# Designing a minibinder against a putative amidase domain

The starting design was a 65-residue, three-helix minibinder set against a putative amidase domain-containing protein from Eubacteriales. All structures and binding outcomes here came from computational prediction, not from measurement.

Target: MREYAFKHYNNPNKAFYDFTNLGGDCTNFTSQVIHAGGAPMDSEGKYQWYYYSLNNRSPSWTGVMFLYDYLINNDGLGPHGVDSDFFNVTIGDVIQIDFNDDGIFTHSPVVVQPYIKGSGDLYTLTVAARSYDVFNRPILTYPGVKRYIHLTQYFK

Starting binder: MPINWEYYKFILELLKKFYKKAKKRGASKKIIKNFKKAIKLLKYAVKHKDEDKYYEMLEVLQKMN

The predicted pose of the binder on its target:
């Protein structure tokens, strides 16, 4: 997951459409990182998560709110997640940002370095993201309300 | 692969759920307008099995990120 994020945060994978000029590519990038870590696409059942082409993708692959709902509620194939916190997220986990504190999350960076316990340095929890291409940015440098999603497992 | 219209019906219910939450939280007029547009497009797509209206709905959702 971290290696994929480093390779592609500023060099979009051409197998996927680059949404930079269509509202942002951050959630699409984070879904690619999760998939690169071994989570299969999920095109069956109630909760789905897939990308086959620009026009054949699930809203959960590219949409911030749909990705959260998918990870928390998925009981089938694909990645599963739980609500977590700053201290307990690991590499490949998702942090989402509500910049305006209006309940609308609009950014989905992926964790590339977890908080270093015992360091006393809260800036050690870092993320990668696309559209404002960043790698290893401390999450606390983002304004707004955060929610933390820990990936528990995926089913094949 | 053929489009699974039962899945799109579920997406419509999720979209309505998110819209209701955004409205209750006092989200901006622009956000509310975009939710309404996405709901209208998806309702039409499901009713008429119109893939192009589904793709338009996806574009509206993407611009809301």
């Amino acid at each position: 997951m971290r290696e994929y994020a480093f390779k592609h945060y500023n060099n979009p994978n051409k197998a996927f459409y680059d949404f930079t000029n269509l509202g942002g590519d951050c959630t699409n990038f984070t879904s690619q990182v999760i998939h690169a870590g071994g989570a299969p696409m999920d095109s069956e059942g109630k909760y789905q998560w897939y990308y086959y082409s620009l026009n054949n993708r699930s809203p959960s692959w590219t949409g911030v709110m749909f990705l959260y709902d998918y990870l928390i509620n998925n009981d089938g194939l694909g990645p599963h997640g739980v609500d977590s916190d700053f201290f307990n997220v690991t590499i490949g986990d998702v942090i989402q940002i509500d910049f305006n504190d209006d309940g609308i999350f609009t950014h989905s960076p992926v964790v590339v370095q977890p908080y270093i316990k015992g360091s006393g340095d809260l800036y050690t929890l870092t993320v990668a993201a696309r559209s404002y291409d960043v790698f290893n940015r401390p999450i606390l440098t983002y304004p707004g309300v955060k929610r933390y999603i820990h990936l528990t497992q995926y089913f094949k | 692969m053929p489009i699974n219209w039962e899945y799109y019906k579920f997406i419509l219910e999720l979209l309505k759920k998110f819209y209701k939450k955004a409205k209750k939280r006092g989200a901006s007029k622009k956000i509310i307008k975009n939710f309404k547009k996405a709901i209208k497009l998806l309702k039409y797509a499901v009713k008429h099995k119109d893939e192009d209206k589904y793709y338009e709905m996806l574009e509206v959702l993407q611009k809301m990120n």

The binder's first helix lay across target Pro59, Met65 and Phe66, with salt bridges to target Asp69 and Asp101. Its second helix touched target Met65 and Ile104, while its third helix and tail reached target Phe19, Leu22, Arg57 and Thr62. Each variant below placed substitutions in the running best binder, initially this design.

## Glutamine 62 to leucine, asparagine 65 to aspartate

Gln62 rested against target Phe19 and Leu22 and hydrogen-bonded to target Gly24 and Thr62. Asn65 bonded to the backbone of target Thr62 and Val64. The change was predicted to hurt binding. Leu62 kept only the packing, and Asp65 bonded only to target Val64, suggesting that the lost hydrogen bonds mattered.

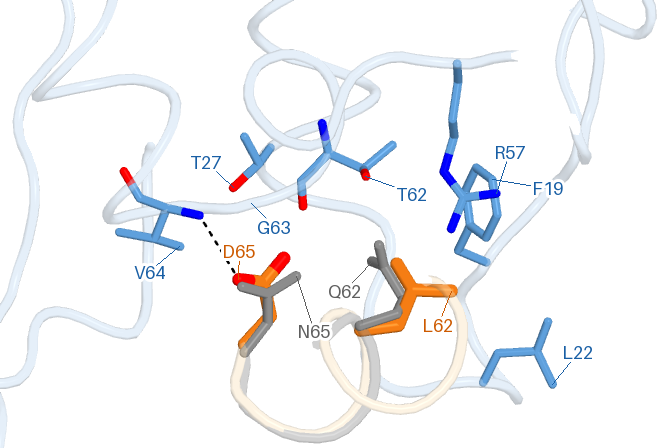
Leucine 62 and aspartate 65 near target Phe19, Leu22, Thr62 and Val64, with old side chains gray, new ones orange and target residues blue. These views use one predicted model apiece and draw its polar contacts as dashes; some don't hold up in repeat predictions, and the text doesn't count them.

## Tyrosine 7 to threonine, leucine 61 to tryptophan

Tyr7 covered target Gln48, Tyr50, Ser58 and Pro59, and Leu61 touched target Phe66. This variant was modelled to engage the target less tightly than the running best. Trp61 reached target Met65 as well as Phe66, but Thr7 only grazed the surface, probably being too short to replace the ring.

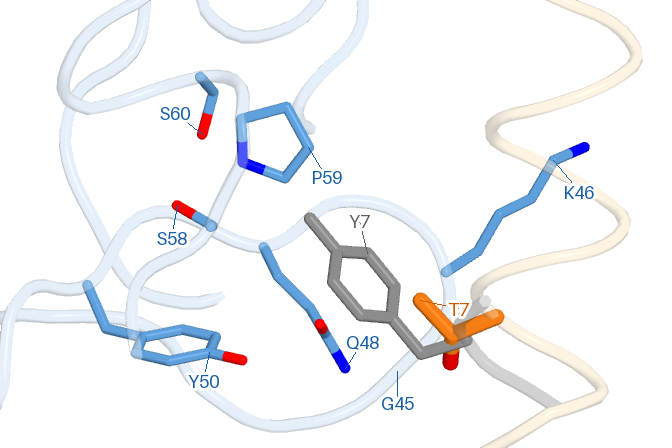
Tyrosine 7 to threonine near target Gln48, Tyr50 and Pro59.

## Alanine 27 to serine

Ala27, in a loop, brushed target Ile104. The computed effect on binding was about neutral, and the substitution was not kept. Ser27 bonded to the backbone of target Asp102, perhaps gaining little over bonding to water.

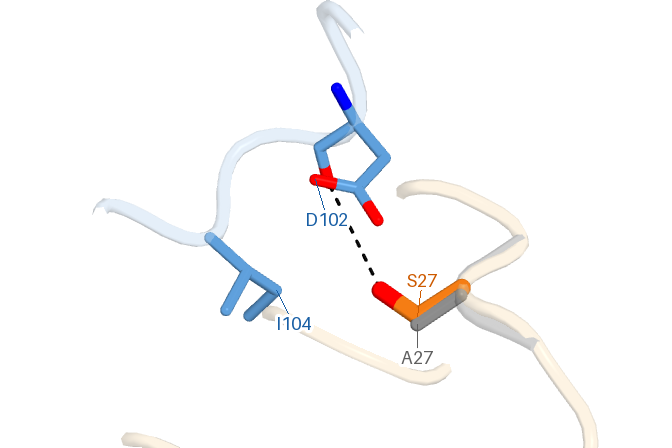
Alanine 27 to serine beside target Asp102 and Ile104.

## Isoleucine 11 to leucine

Ile11 sat against target Pro59 and Phe66. With leucine in place, the binder was predicted to underperform the running best. Leu11 kept both partners, but binder Tyr7 lost target Pro59 and binder Leu15 lost target Phe66. Moving the side chain's branch point may have unsettled its neighbours.

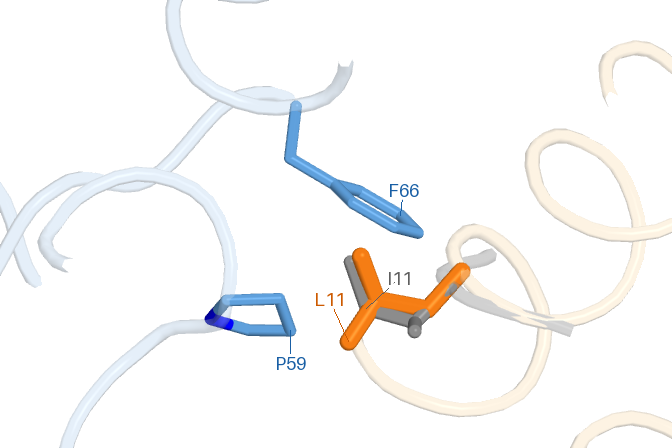
Isoleucine 11 to leucine against target Pro59 and Phe66.

## Tyrosine 7 to threonine, leucine 14 to asparagine, asparagine 65 to histidine

Tyr7 covered the patch around target Gln48, Leu14 touched target Phe66 and Asp69, and Asn65 bonded to target backbone. This sequence bound far more loosely in the prediction. Thr7 retained only target Gln48, Asn14 traded packing for a bond to target Asp69, and His65 merely touched target Gly23. The losses plausibly added up.

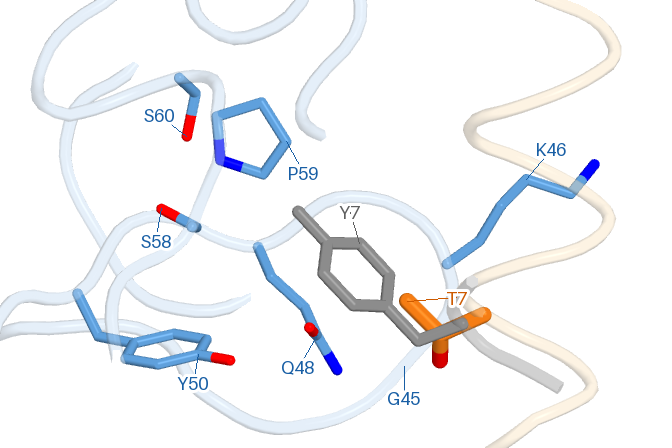
Tyrosine 7 to threonine near target Gln48, Ser58 and Pro59.

## Tyrosine 7 to glutamine, phenylalanine 10 to lysine, tyrosine 55 to threonine

Next to Tyr7 and its patch, Phe10 lay on target Lys46 and Tyr47, while Tyr55 met target Asn55. The change was predicted to hurt binding badly. Thr55 kept its partner, but Gln7 held only target Gln48 and Lys10 made little contact. Flexible polar chains probably replaced the broad rings poorly.

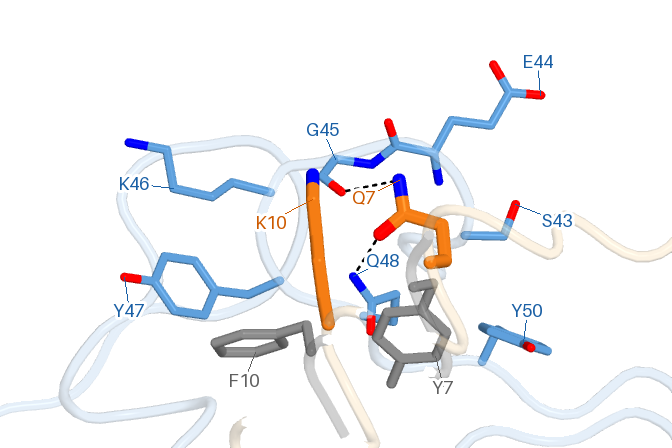
Glutamine 7 and lysine 10 near target Lys46, Tyr47 and Gln48.

## Tyrosine 7 to glutamate, phenylalanine 10 to methionine, leucine 14 to methionine

These first-helix residues spanned the target from Lys46 and Gln48 to Pro59 and Phe66. The variant was computed to engage less tightly than the running best. Glu7 bonded to target Tyr50 but missed Ser58 and Pro59, Met10 kept only target Lys46, and Met14 touched target Tyr47 and Phe66. The new bond apparently could not offset the lost aromatic packing.

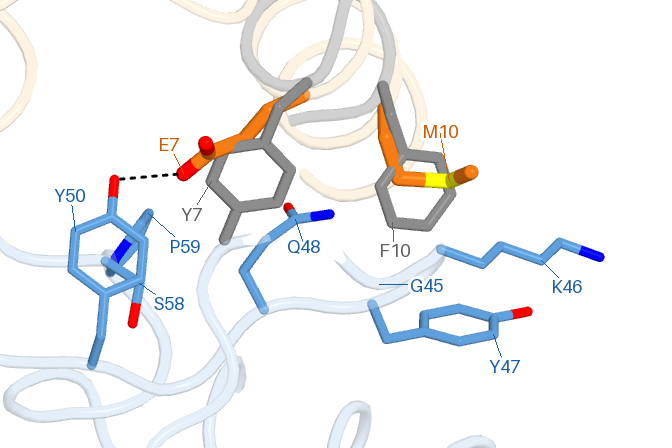
Glutamate 7 and methionine 10 near target Lys46, Tyr47 and Tyr50.

## Tyrosine 54 to leucine

Tyr54 hydrogen-bonded to the backbone of target Arg57. The predicted effect was positive, and this variant became the running best. Leu54 made no lasting target contact, but binder Tyr8 took over the backbone bond and settled on target Pro59. Removing one tyrosine may have let a better-placed one move in.

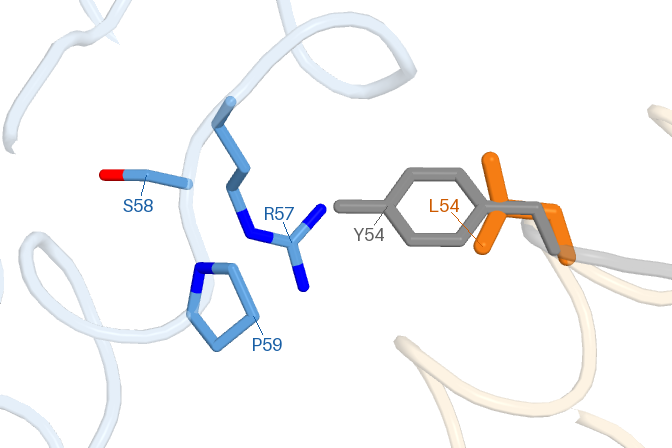
Tyrosine 54 to leucine near target Arg57, Ser58 and Pro59.

## Leucine 14 to tyrosine, arginine 25 to tyrosine, leucine 61 to isoleucine

Leu14 touched target Phe66 and Asp69, Arg25 paired with target Asp101, and Leu61 met target Pro59 and Phe66. With these substitutions, the binder was expected to underperform the running best. Ile61 kept its partners, but Tyr14 turned toward target Lys46 and Tyr47, and Tyr25 touched only target Gly103. Losing the salt bridge or position 14's packing could have been responsible.

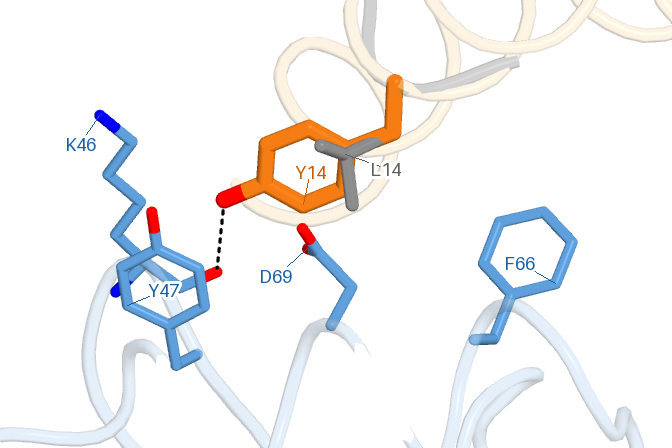
Leucine 14 to tyrosine among target Lys46, Tyr47, Phe66 and Asp69.

## Tyrosine 8 to aspartate, arginine 25 to serine, glutamine 62 to phenylalanine

Tyr8 held target Arg57 and Pro59, Arg25 paired with target Asp101, and Gln62 bonded to target Gly24 and Thr62. This sequence bound much more loosely in the model. Asp8 and Ser25 were largely out of contact, and Phe62 packed broadly without hydrogen bonds. Losing polar anchors at separate sites likely explained the drop.

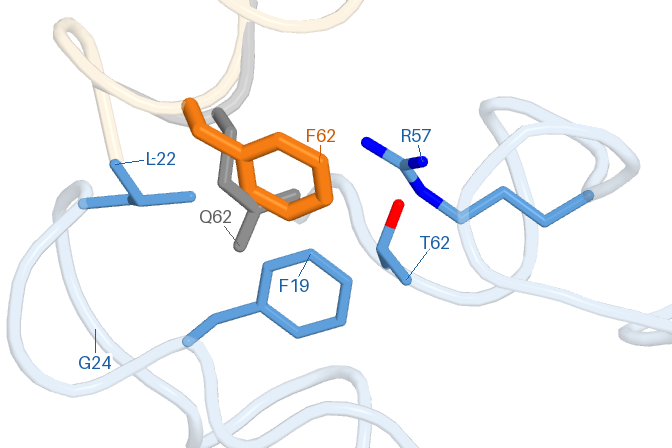
Glutamine 62 to phenylalanine among target Phe19, Leu22, Arg57 and Thr62.

## Phenylalanine 18 to arginine, arginine 25 to lysine

Phe18 lay on target Met65, Phe66 and Asp69, and Arg25 met target Asp101 and Asp102. The change was predicted to hurt binding. Arg18 paired with target Asp69 but left Phe66 and approached the like-charged target Arg147. Lys25 lost the salt bridge, suggesting that positive charge alone was insufficient there.

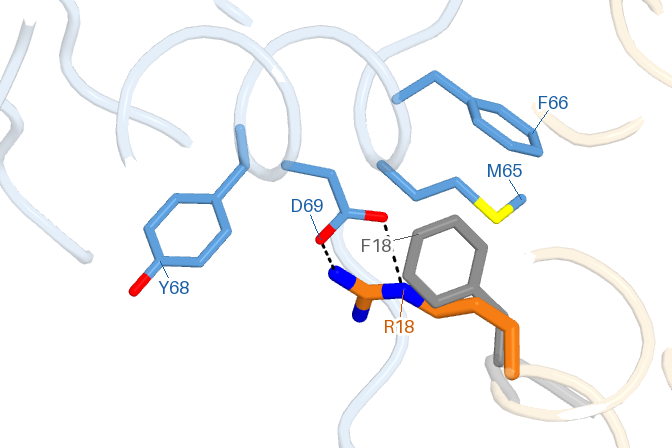
Phenylalanine 18 to arginine beside target Met65, Phe66 and Asp69.

## Phenylalanine 18 to methionine, tyrosine 55 to glutamate, asparagine 65 to tyrosine

Phe18 covered target Met65 and Phe66, Tyr55 touched target Asn55, and Asn65 bonded to target Thr62 and Val64. The variant was modelled to engage far less tightly than the running best. Met18 and Glu55 retained those partners, whereas Tyr65 moved to target Ile104 and Thr106. Its lost backbone bonds were a plausible cause, though untested alone.

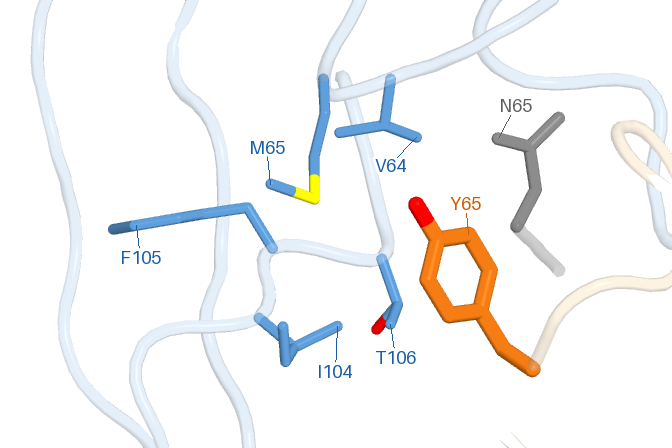
Asparagine 65 to tyrosine near target Val64, Ile104 and Thr106, with the old binder overlaid on the new pose.

## Asparagine 4 to aspartate, lysine 21 to isoleucine

Asn4 grazed target Gln48, and Lys21 had no stable target partner. The computed effect was positive, and both substitutions were carried forward. Asp4 hydrogen-bonded to target Gln48, and Ile21 rested on target Gly103. Either may have helped by putting an underused position to work.

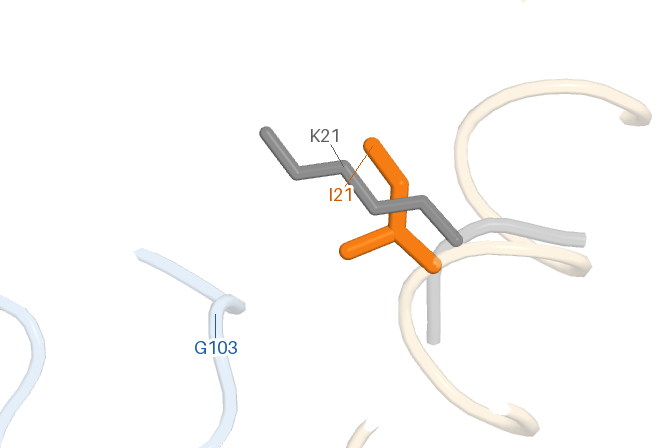
Lysine 21 to isoleucine beside target Gly103.

## Alanine 27 to serine, isoleucine 31 to methionine, leucine 61 to glutamine

Ala27 touched target Asp102, Ile31 brushed target Asp102 and Ile104, and Leu61 met target Phe66. With these substitutions, the binder was predicted to outbind the running best, which it replaced. Ser27 bonded to target Asp102, Met31 reached target Ile104, and Gln61 stayed on target Phe66. Serine alone had been neutral earlier, so the gain probably depended on its companions or the altered background.

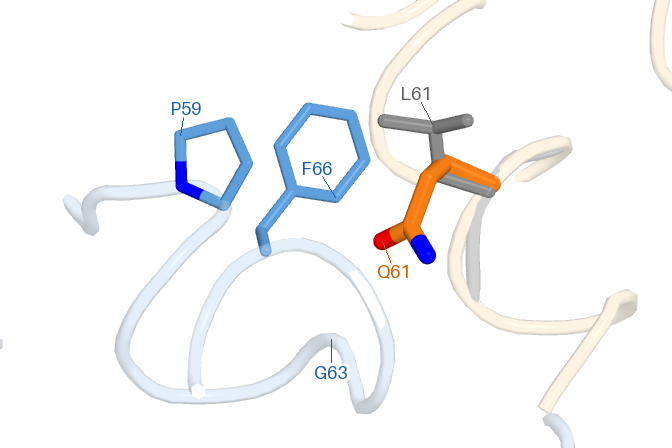
Leucine 61 to glutamine near target Pro59, Gly63 and Phe66.

## Serine 27 to leucine, methionine 31 to lysine, phenylalanine 35 to valine

Ser27 bonded to target Asp102, while Met31 and Phe35 pressed on target Ile104. This sequence was predicted to bind far more loosely. Leu27 touched both target residues without a hydrogen bond, but Lys31 and Val35 left target Ile104. A charged chain and a short one probably covered that hydrophobic residue poorly.

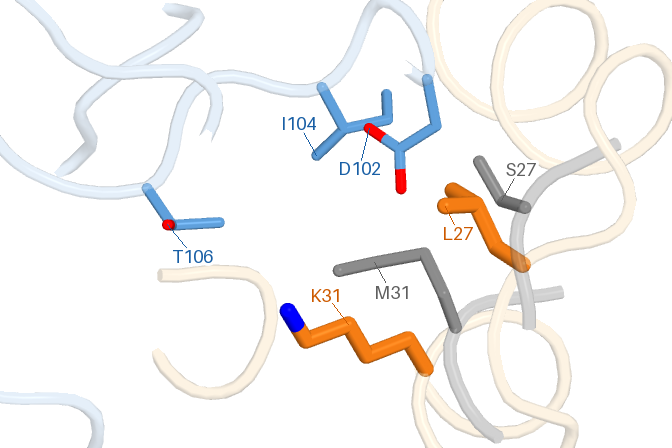
Leucine 27 and lysine 31 near target Asp102, Ile104 and Thr106.

## Phenylalanine 18 to asparagine, tyrosine 55 to methionine, glutamate 59 to leucine

Phe18 covered target Met65 and Phe66, Tyr55 met target Asn55, and Glu59 touched target Leu22. The change was computed to hurt binding greatly. Met55 kept its partner, but Asn18 lost target Phe66, Leu59 scarcely reached target Leu22, and binder Lys17 lost its salt bridge to target Asp69. A small polar residue at 18 likely suited the hydrophobic patch badly.

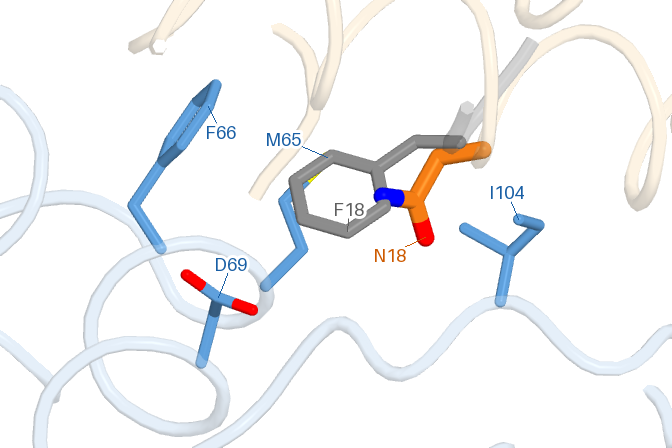
Phenylalanine 18 to asparagine beside target Met65, Phe66 and Asp69.

## What the predictions favor

The best design carried Asp4, Ile21, Ser27, Met31, Leu54 and Gln61. It was predicted to bind far better than the start, with a confidently modelled interface.

Final binder: MPIDWEYYKFILELLKKFYKIAKKRGSSKKMIKNFKKAIKLLKYAVKHKDEDKLYEMLEVQQKMN

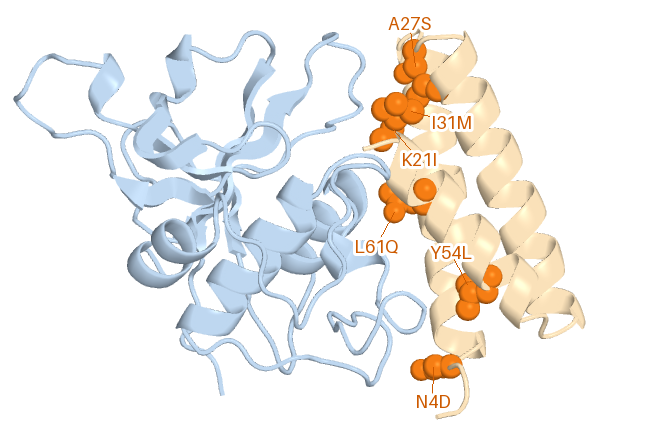
The final complex, with the target pale blue, the binder pale orange and side chains differing from the start as orange spheres.

The predictions favored a hydrophobic first-helix face, with aromatic rings at binder positions 7, 8, 10 and 18, isoleucine at 11 and leucine at 14, spanning target Lys46, Tyr47, Pro59, Met65 and Phe66. They also favored nonpolar side chains at 21, 31 and 35 around target Ile104, and leucine over tyrosine at 54.

Polar anchors completed the preferred interface: binder Asp4 to target Gln48, Lys17 to target Asp69, Arg25 to target Asp101, Gln62 to target Gly24 and Thr62, and Asn65 to the target backbone at Thr62 and Val64. Because most substitutions came in groups, these individual roles remained inferences. The modelled outcomes argued against shrinking or charging the aromatic positions, stripping cover from target Ile104, and trading the anchors' hydrogen bonds for bulk.